Replacements in a minibinder against a bS18 acetyltransferase

The target is [ribosomal protein bS18]-alanine N-acetyltransferase from Desulfovibrionaceae.

Target sequence: MKQQSFDVSGPLRLTPRDAVALSALEHLCFSSPWKLEQLERALELPHFIAYGIKYQEKLLAYISLTHIAGELEILNLATHPEARRTGLARRLLIHAVSDTRRLGAERLVLEVRTGNIPARNLYASFGMIQTGLRKHYYADTGEDALVLHKML

Starting binder sequence: DPEAKFRSLTPEERREVYRAAQRVLLARGGGNPEQLDKAYADYLELRERGIIADFEEFARVTDFLIENFLLQ

This is the structural model for those sequences.
Amino acid sequence: MKQQSFDVSGPLRLTPRDAVALSALEHLCFSSPWKLEQLERALELPHFIAYGIKYQEKLLAYISLTHIAGELEILNLATHPEARRTGLARRLLIHAVSDTRRLGAERLVLEVRTGNIPARNLYASFGMIQTGLRKHYYADTGEDALVLHKML
Amino acid sequence: DPEAKFRSLTPEERREVYRAAQRVLLARGGGNPEQLDKAYADYLELRERGIIADFEEFARVTDFLIENFLLQ
Repeated sequence: MKQQSFDVSGPLRLTPRDAVALSALEHLCFSSPWKLEQLERALELPHFIAYGIKYQEKLLAYISLTHIAGELEILNLATHPEARRTGLARRLLIHAVSDTRRLGAERLVLEVRTGNIPARNLYASFGMIQTGLRKHYYADTGEDALVLHKML
Repeated sequence: DPEAKFRSLTPEERREVYRAAQRVLLARGGGNPEQLDKAYADYLELRERGIIADFEEFARVTDFLIENFLLQ
């Protein structure tokens, strides 16, 4: 895919002041978006970390993670529909791992829907490998989850 | 005693219970049903493996972790 053609800012560490923008992007990207109040609370938590990429104050993409005892778990990775295929998700992933490795992250884990081919391809290109399968993991669809892992 | 239970676990089991506790914390207040579903799936797997005896023990251990580590 082509490199993005407009000047974006970030990745930037997100704060509770970004909760409204995060909520808006969540509603564009997910069928079960986080509620605004939950995003506000999560952004206050000491082990919850989020990074975003913005264009002219608009949040175009974000990644959220938790980092506890050397384990980094990706919770969400989303790109605004109009900014997809511009490499923002990969930039966020690279930045998040690099930044948290300085904080002692030793391993990366996540669950991904079996049908989410774009995310699976991204994670495979990042060197993540499947270490498990959780059957009927997602309540909304009954879909399985792949458990992916990488030592950092 | 939830602390004693937690300390009796292997390092890998502790990581799994920490992850479940974080999911419980993130789901508080009815925020994200996916996190709640993930936490419940964690509980079921931990119970099937004999790591956690029942839901009450799961709740006590996860509350202990939330209150003592994840909020501060």

All structures and all shifts in binding described here are computed predictions, and none has been checked by experiment.

Q: The binder's loop residue G31 grazes target Q38, and its A41, in helix 3, rests against target Y137. What follows from G31->D with A41->H?

A: Computed binding goes up, and this mutant becomes the parent, the design that further replacements build on. D31 forms salt bridges with target K35 and R41, while H41 stays against Y137. Pairing an acid with a basic patch plausibly helps, though the larger histidine may also contribute.

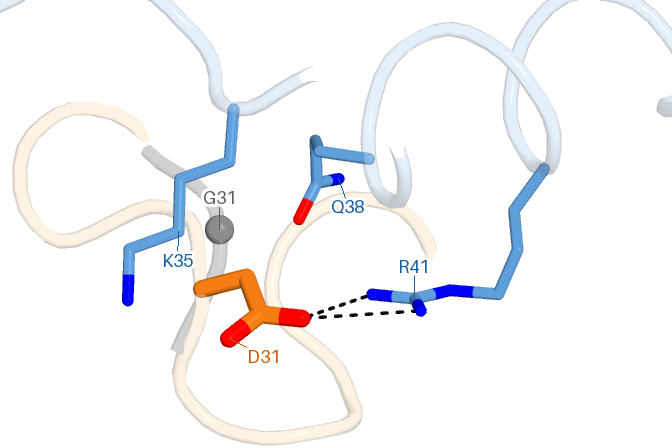
G31->D beside target K35, Q38 and R41, with the old side chain gray, the new one orange and target residues blue. Throughout, dashed lines are the polar contacts of just the one model drawn; the text goes by what most predictions agree on, which may be fewer bonds.

Q: Binder D31 now pairs with target K35 and R41, and D37 in helix 3 skims target A139. How does D31->H with D37->L fare?

A: It ranks worse, so the parent stays. The mutant cannot be placed reliably on the target, leaving its contacts unknown. Giving up negative charge near the basic patch is one possible cause.

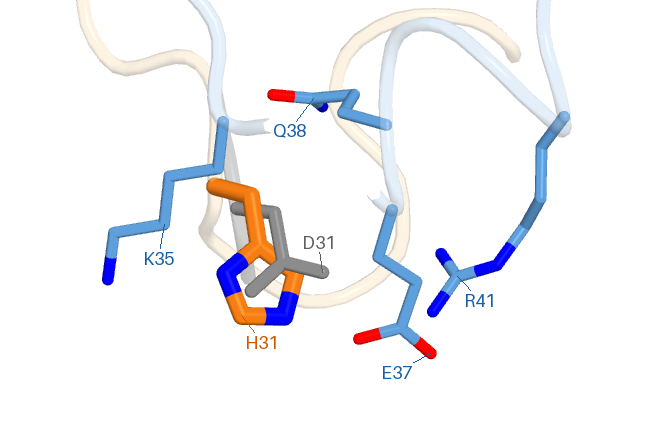
D31->H with target K35, E37, Q38 and R41.

Q: Binder Q22 in helix 2 lies against target T66 and I68, loop residue N32 meets target W34 and Q38, and E45 in helix 3 pairs with target R134. What do Q22->W, N32->T and E45->W do?

A: Predicted affinity decreases, and the parent is kept. No dependable binding geometry emerges. Tryptophan may be too bulky at these sites, and at 45 it cannot form a salt bridge, but the three effects are inseparable.

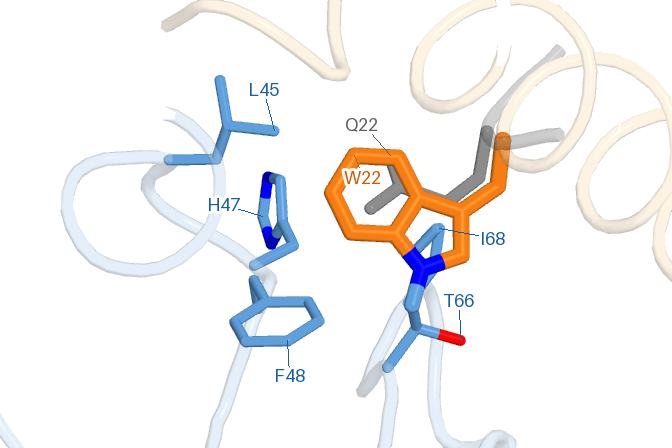
Q22->W among target L45, H47, F48, T66 and I68.

Q: Binder Y18 in helix 2 covers target I68 and A69. In helix 3, L36 makes no lasting target contact and D37 just reaches target A139. What about Y18->R, L36->G and D37->E?

A: The combination is expected to enhance affinity, and all three carry forward. R18 touches A69 but leaves I68, G36 stays clear of the target, and E37 still only skims A139. These contacts do not explain the gain.

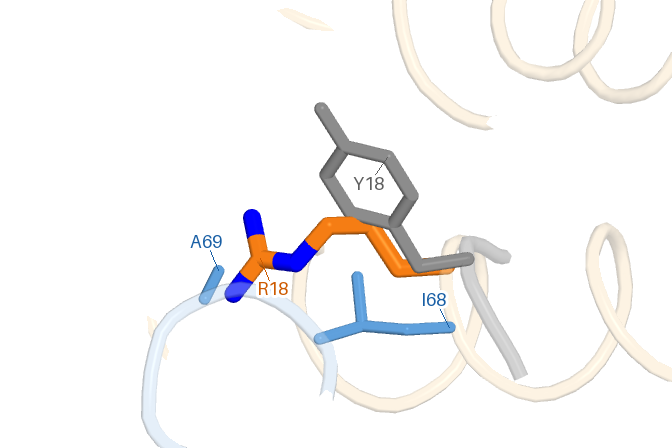
Y18->R next to target I68 and A69.

Q: Binder R28 in helix 2 brushes target R41, and Q35 in helix 3 leans on target W34. Where do R28->W and Q35->F lead?

A: Computed binding goes down, leaving the parent in place. F35 reaches target L75 as well as W34, but W28 finds no stable partner. An unused hydrophobic ring may offset any benefit from the added packing.

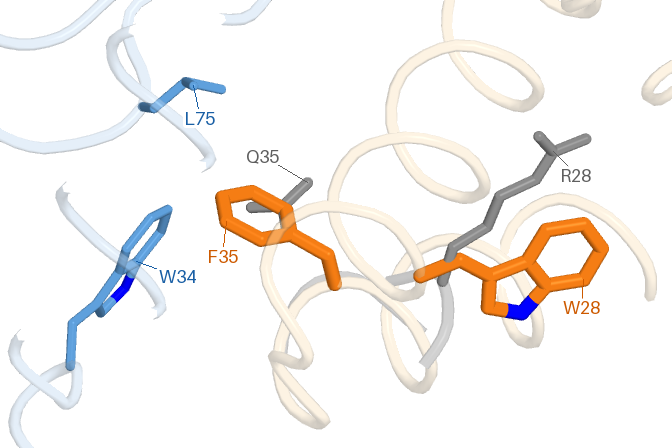
Q35->F and R28->W, with target W34 and L75.

Q: Binder G30, at the end of helix 2, has no regular target contact. D31 pairs with target R41 and meets target Q38 through packing and a backbone hydrogen bond. What happens with G30->V and D31->G?

A: Predicted affinity increases, making this the new parent. V30 nestles against target Q38, R41 and A42, with a backbone hydrogen bond to R41. G31 keeps the bond to Q38 but lacks the salt bridge, and binder Q35 loses its packing with target W34. Valine's new packing probably outweighs these losses, perhaps helped by a flexible glycine next door.

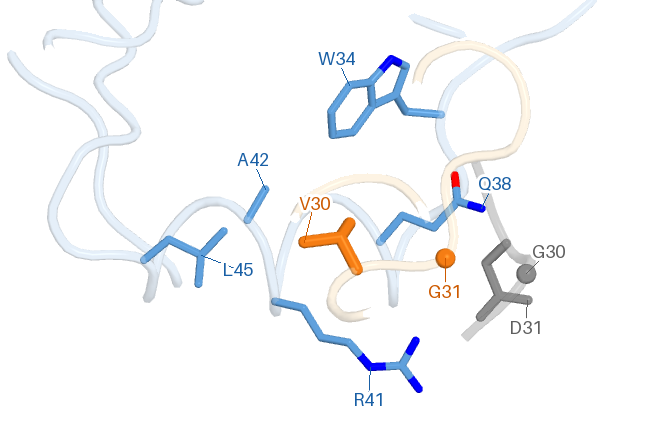
G30->V and D31->G near target W34, Q38, R41, A42 and L45, with the old binder laid onto the new pose.

Q: Binder E37 lightly touches target A139, and the terminal Q72 grazes target P46 and H47. What is the effect of E37->Y with Q72->V?

A: The pair is expected to reduce affinity and is dropped. Y37 lies against target Y137 and A139 and hydrogen-bonds to the Y137 backbone. However, V72 has no lasting contact, and binder L25 loses target L45. Losses elsewhere may cancel the local gain.

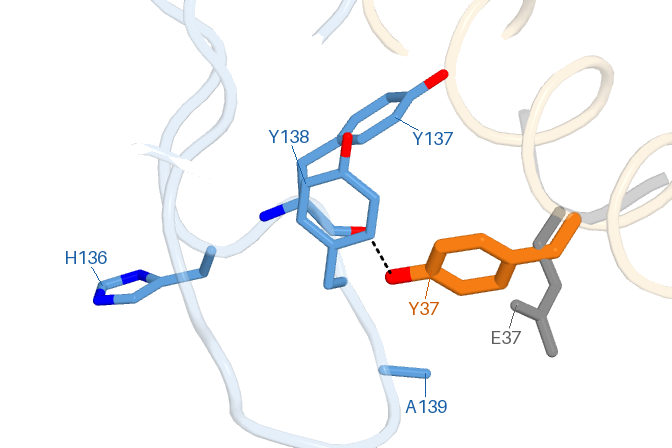
E37->Y alongside target H136, Y137, Y138 and A139.

Q: Binder R15 in helix 2 lies against target R107 despite their like charges, and V30 sits against target Q38, R41 and A42. How does R15->M with V30->A compare?

A: It ranks far worse, and the parent stands. M15 touches target E71 and R107 without the charge repulsion. A30 meets target W34 and A42 but gives up Q38 and R41, including the backbone hydrogen bond. Alanine may be too small here, although losing the arginine could also matter.

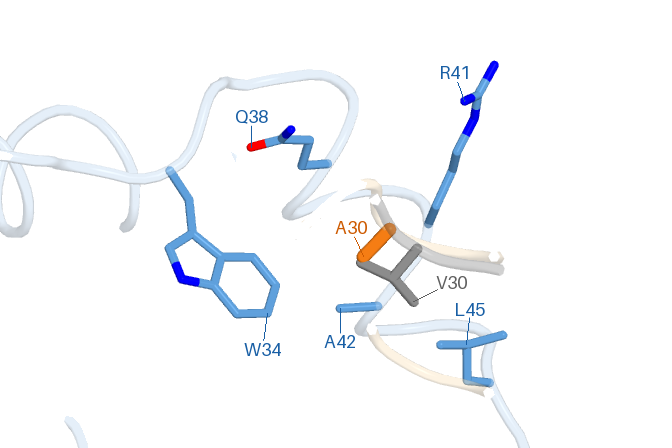
V30->A amid target W34, Q38, R41, A42 and L45.

Q: Binder E45 forms a salt bridge with target R134, while Q72 has only a glancing contact with target P46 and H47. What comes of E45->I and Q72->F?

A: Computed binding goes down sharply, so neither is kept. F72 rests on H47, and I45 touches R134 without countering its charge. Binder D42 also loses its salt bridge to R134, and binder L25 leaves target L45. Stripping the arginine of its acidic partners is a likely cost.

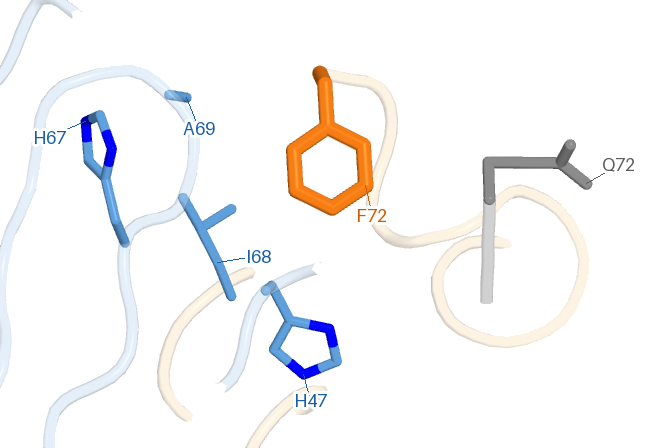
Q72->F near target H47, H67, I68 and A69, with the old binder laid onto the new pose.

Q: Binder V30 contacts target Q38, R41 and A42, and F69 in helix 4 rests on target I68. What do V30->Y and F69->Y bring?

A: A large decrease in predicted affinity, with no change of parent. Y30 meets R41, A42 and target L45 but loses Q38 and the backbone hydrogen bond to R41. Y69 trades I68 for a backbone hydrogen bond to target H47. A ring may fit poorly at 30, though either replacement could be responsible.

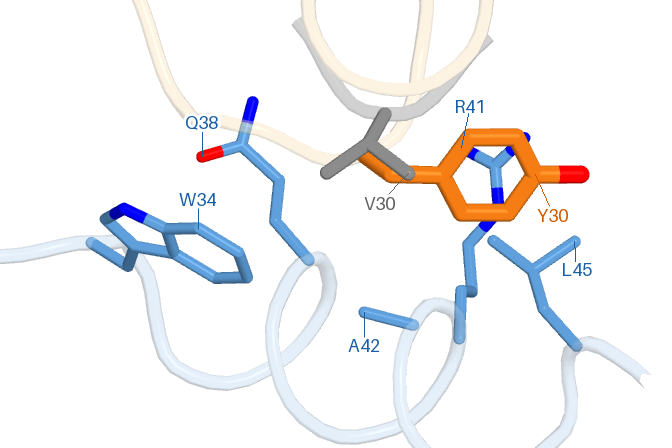
V30->Y with target W34, Q38, R41, A42 and L45.

Q: Binder E45 pairs with target R134, and L70 in helix 4 sits against target H47 and I68. How do E45->D and L70->F perform?

A: This mutant ranks far worse and is set aside. D45 hardly reaches R134, F70 keeps I68 but not H47, and binder L25 loses target L45. Aspartate has the same charge as glutamate but seems too short, and the ring at 70 may fit less well than leucine.

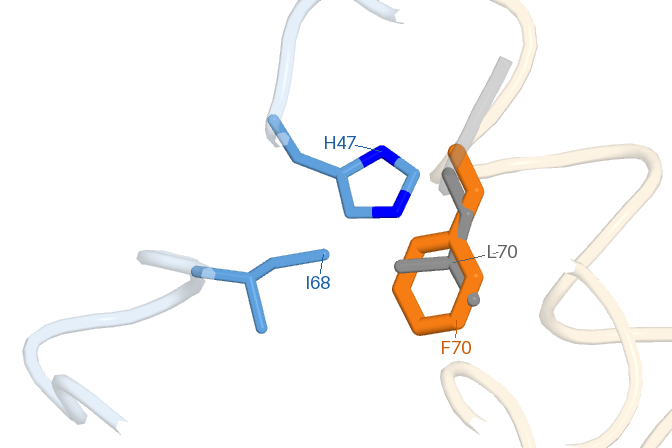
L70->F beside target H47 and I68.

Q: Binder R19 in helix 2 forms a salt bridge with target E71 and lies along target E73, while F69 touches target I68. What results from R19->I with F69->M?

A: Predicted affinity decreases, and the parent remains. I19 contacts E71 and target V109, and M69 keeps I68. Nearby contacts rearrange, including a new salt bridge from binder E12 to target R107. Isoleucine cannot balance the acidic patch as arginine does, which may account for the decline.

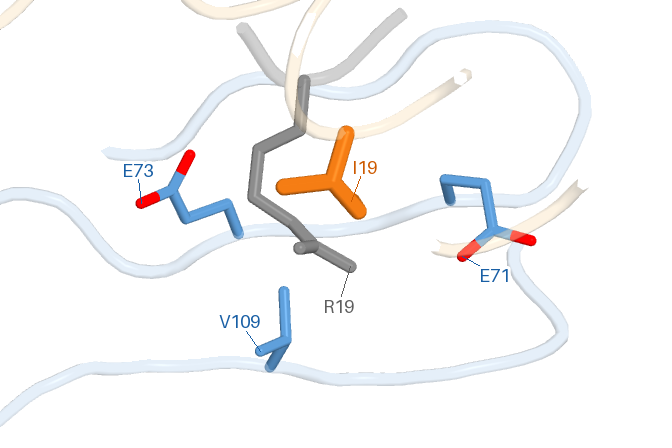
R19->I facing target E71, E73 and V109.

Q: Binder V30 packs with target Q38, R41 and A42, and E45 pairs with target R134. What if V30->L accompanies E45->D?

A: Together they are expected to reduce affinity greatly, and both are discarded. L30 keeps those neighbours and adds target W34, its backbone hydrogen bond moving from R41 to Q38. D45 has no persistent contact. The missing salt bridge is the clearer suspect, so leucine's own effect stays uncertain.

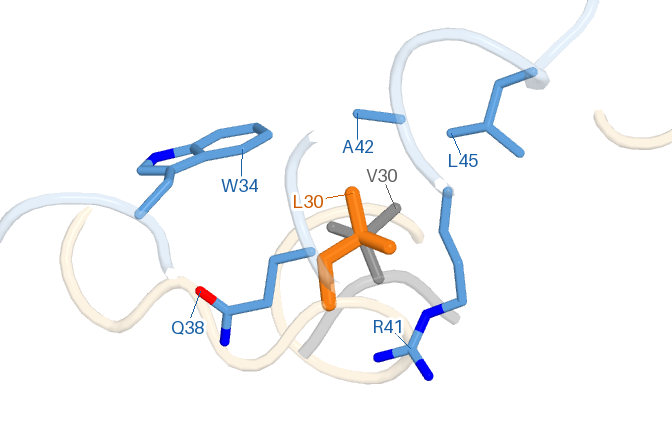
V30->L among target W34, Q38, R41, A42 and L45.

Q: Binder Q22 lies against target T66 and I68, whereas L46 in helix 3 has no consistent target contact. What follows from Q22->H and L46->F?

A: Computed binding goes up, and the mutant takes over as parent. H22 keeps both neighbours, F46 stays off the target, and binder R18 gains contact with I68. A compact ring may suit this strand surface better than tryptophan, but F46 could also help from within the binder.

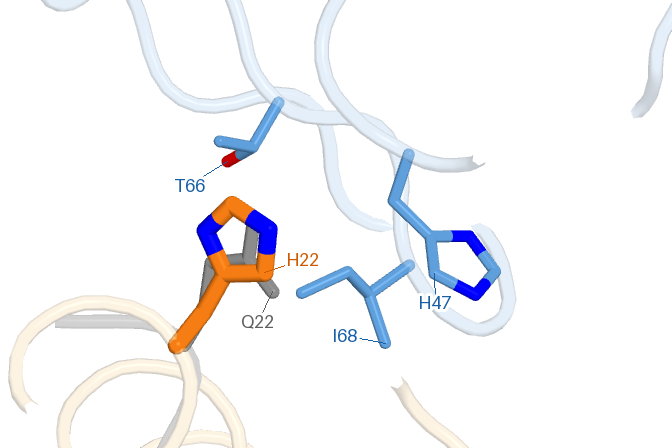
Q22->H next to target H47, T66 and I68.

Q: Binder R15 rests against target E71 and the like-charged R107, and D42 in helix 3 forms a salt bridge with target R134. How do R15->K and D42->E fare?

A: Predicted affinity decreases steeply, so the parent is retained. K15 loses the packing yet stays close to the charge of R107. E42 still pairs with R134 but approaches the acidic target E111. Despite some new polar contacts elsewhere, keeping the charges seems insufficient when shape and reach change.

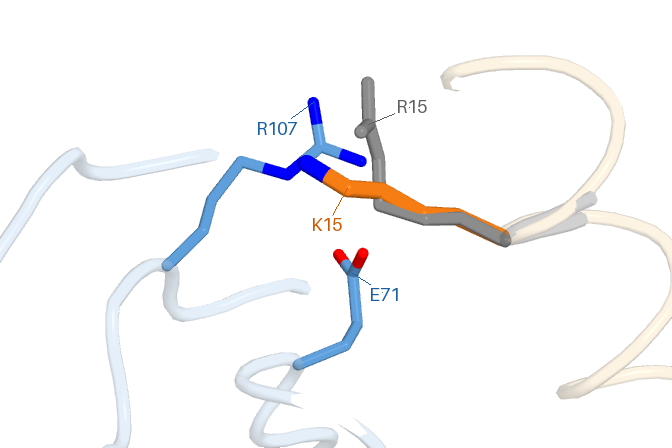
R15->K with target E71 and R107.

Q: In helix 4, binder L70 contacts target H47 and I68, and L71 skims target L45 and P46. What do L70->G and L71->V do?

A: Computed binding goes down a long way, and neither carries forward. Both new residues lack stable target contacts. Binder R18 loses I68, and binder F69 still meets H47 but without its backbone hydrogen bond. Glycine removes a hydrophobic side chain and may also loosen the helix.

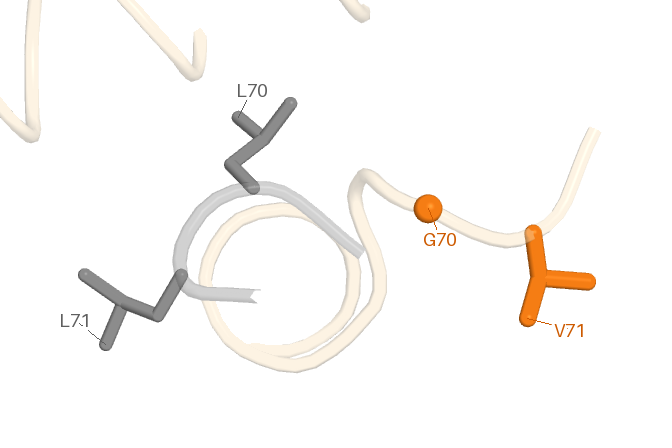
L70->G and L71->V, with the old binder laid onto the new pose and no target residue close enough to draw.

Q: Binder L26 in helix 2 lightly touches target W34, A42, L45, F48 and L75, and E45 pairs with target R134. What is the result of L26->G with E45->D?

A: The mutant ranks far worse, and the parent stays. Its position on the target is too uncertain to assign contacts. Glycine could leave a hydrophobic gap, but the other mutants carrying D45 also drop steeply, so the importance of L26 is unresolved.

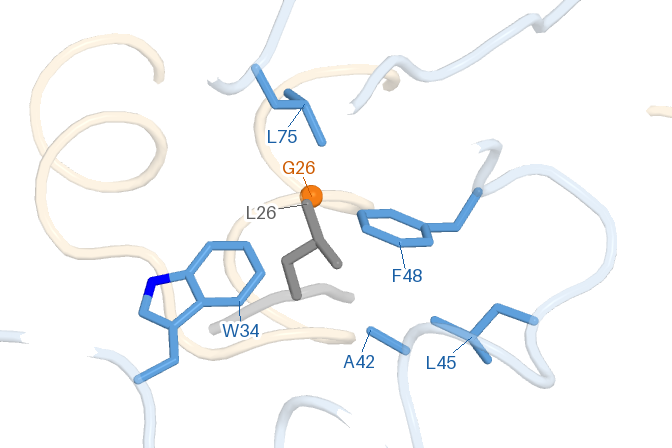
L26->G surrounded by target W34, A42, L45, F48 and L75.

Q: Binder K38 in helix 3 lies along target Y137, and L70 meets target H47 and I68. What happens with K38->M and L70->N?

A: The pair is expected to reduce affinity substantially and is not adopted. M38 retains Y137, but N70 has no lasting contact, and binder F69 loses its backbone hydrogen bond to H47. A polar residue at 70 probably sacrifices useful packing, though losing the lysine's charge may add to the cost.

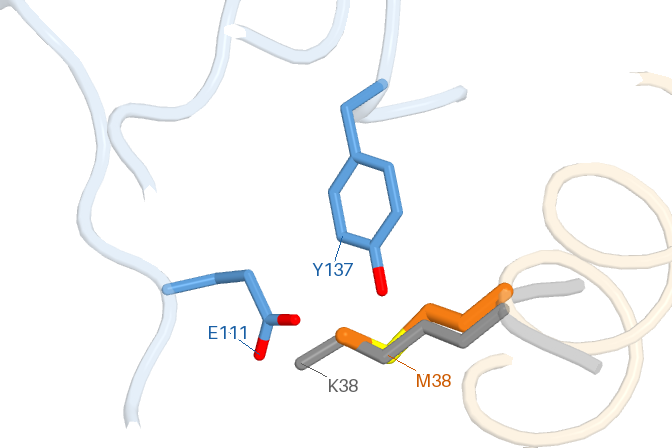
K38->M near target E111 and Y137.

Q: Binder R23 in helix 2 forms salt bridges with target E73 and E111, close to the like-charged target R134. Q35 grazes target W34 and L75. How does R23->N with Q35->M compare?

A: Predicted affinity decreases, leaving the parent unchanged. N23 manages only a hydrogen bond to E73, while M35 settles against W34. Other contacts shift, with binder K38 leaving target Y137. The shorter, neutral asparagine probably serves the acidic patch less well than arginine.

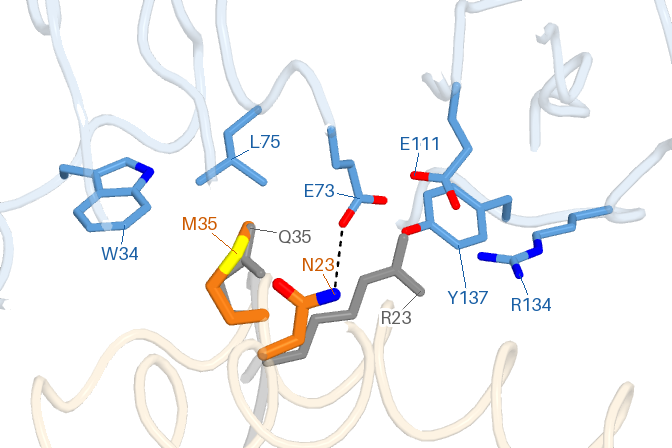
R23->N and Q35->M with target W34, E73, L75, E111, R134 and Y137.

The best design overall is the parent produced by Q22->H and L46->F. It ranks far better than the start and has a confidently predicted interface. It carries Y18->R, Q22->H, G30->V, L36->G, D37->E, A41->H and L46->F, with position 31 back to glycine.

Final binder sequence: DPEAKFRSLTPEERREVRRAAHRVLLARGVGNPEQGEKAYHDYLEFRERGIIADFEEFARVTDFLIENFLLQ

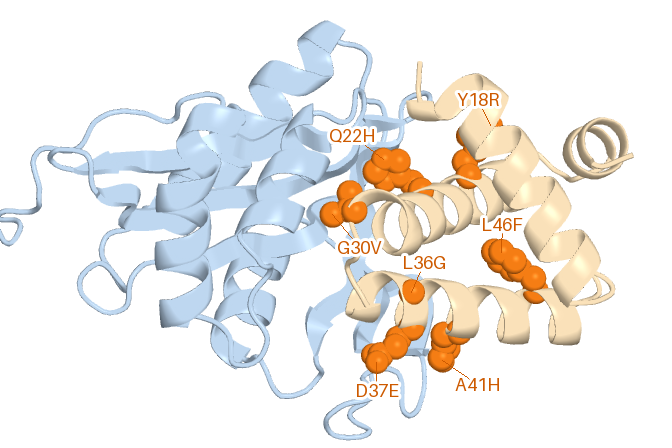
The final complex, with the target pale blue, the binder pale orange and side chains that differ from the start as orange spheres.

Because replacements always come in groups, advice on single positions is an inference. The predictions favor long basic side chains at binder 19 and 23, facing target E71, E73 and E111, and arginine at 15, which lies against target E71 and R107. They favor acids of suitable reach for target R134, namely aspartate at binder 42 and glutamate at 45.

For packing, the predictions favor valine at binder 30 against target Q38, R41 and A42, followed by glycine at 31, and leucine at 70 against target H47 and I68. Binder R18 and H22 cover the surface around target I68, L25 meets target L45, K38 and H41 lie against target Y137, and F69 makes a backbone hydrogen bond to target H47.

The modelled results argue against neutralizing binder 19 or 23, shortening or neutralizing 45, placing alanine or tyrosine at 30, and putting glycine, asparagine or phenylalanine at 70. Added hydrophobic contacts at the edges do not appear to repay the loss of these salt bridges and close fits.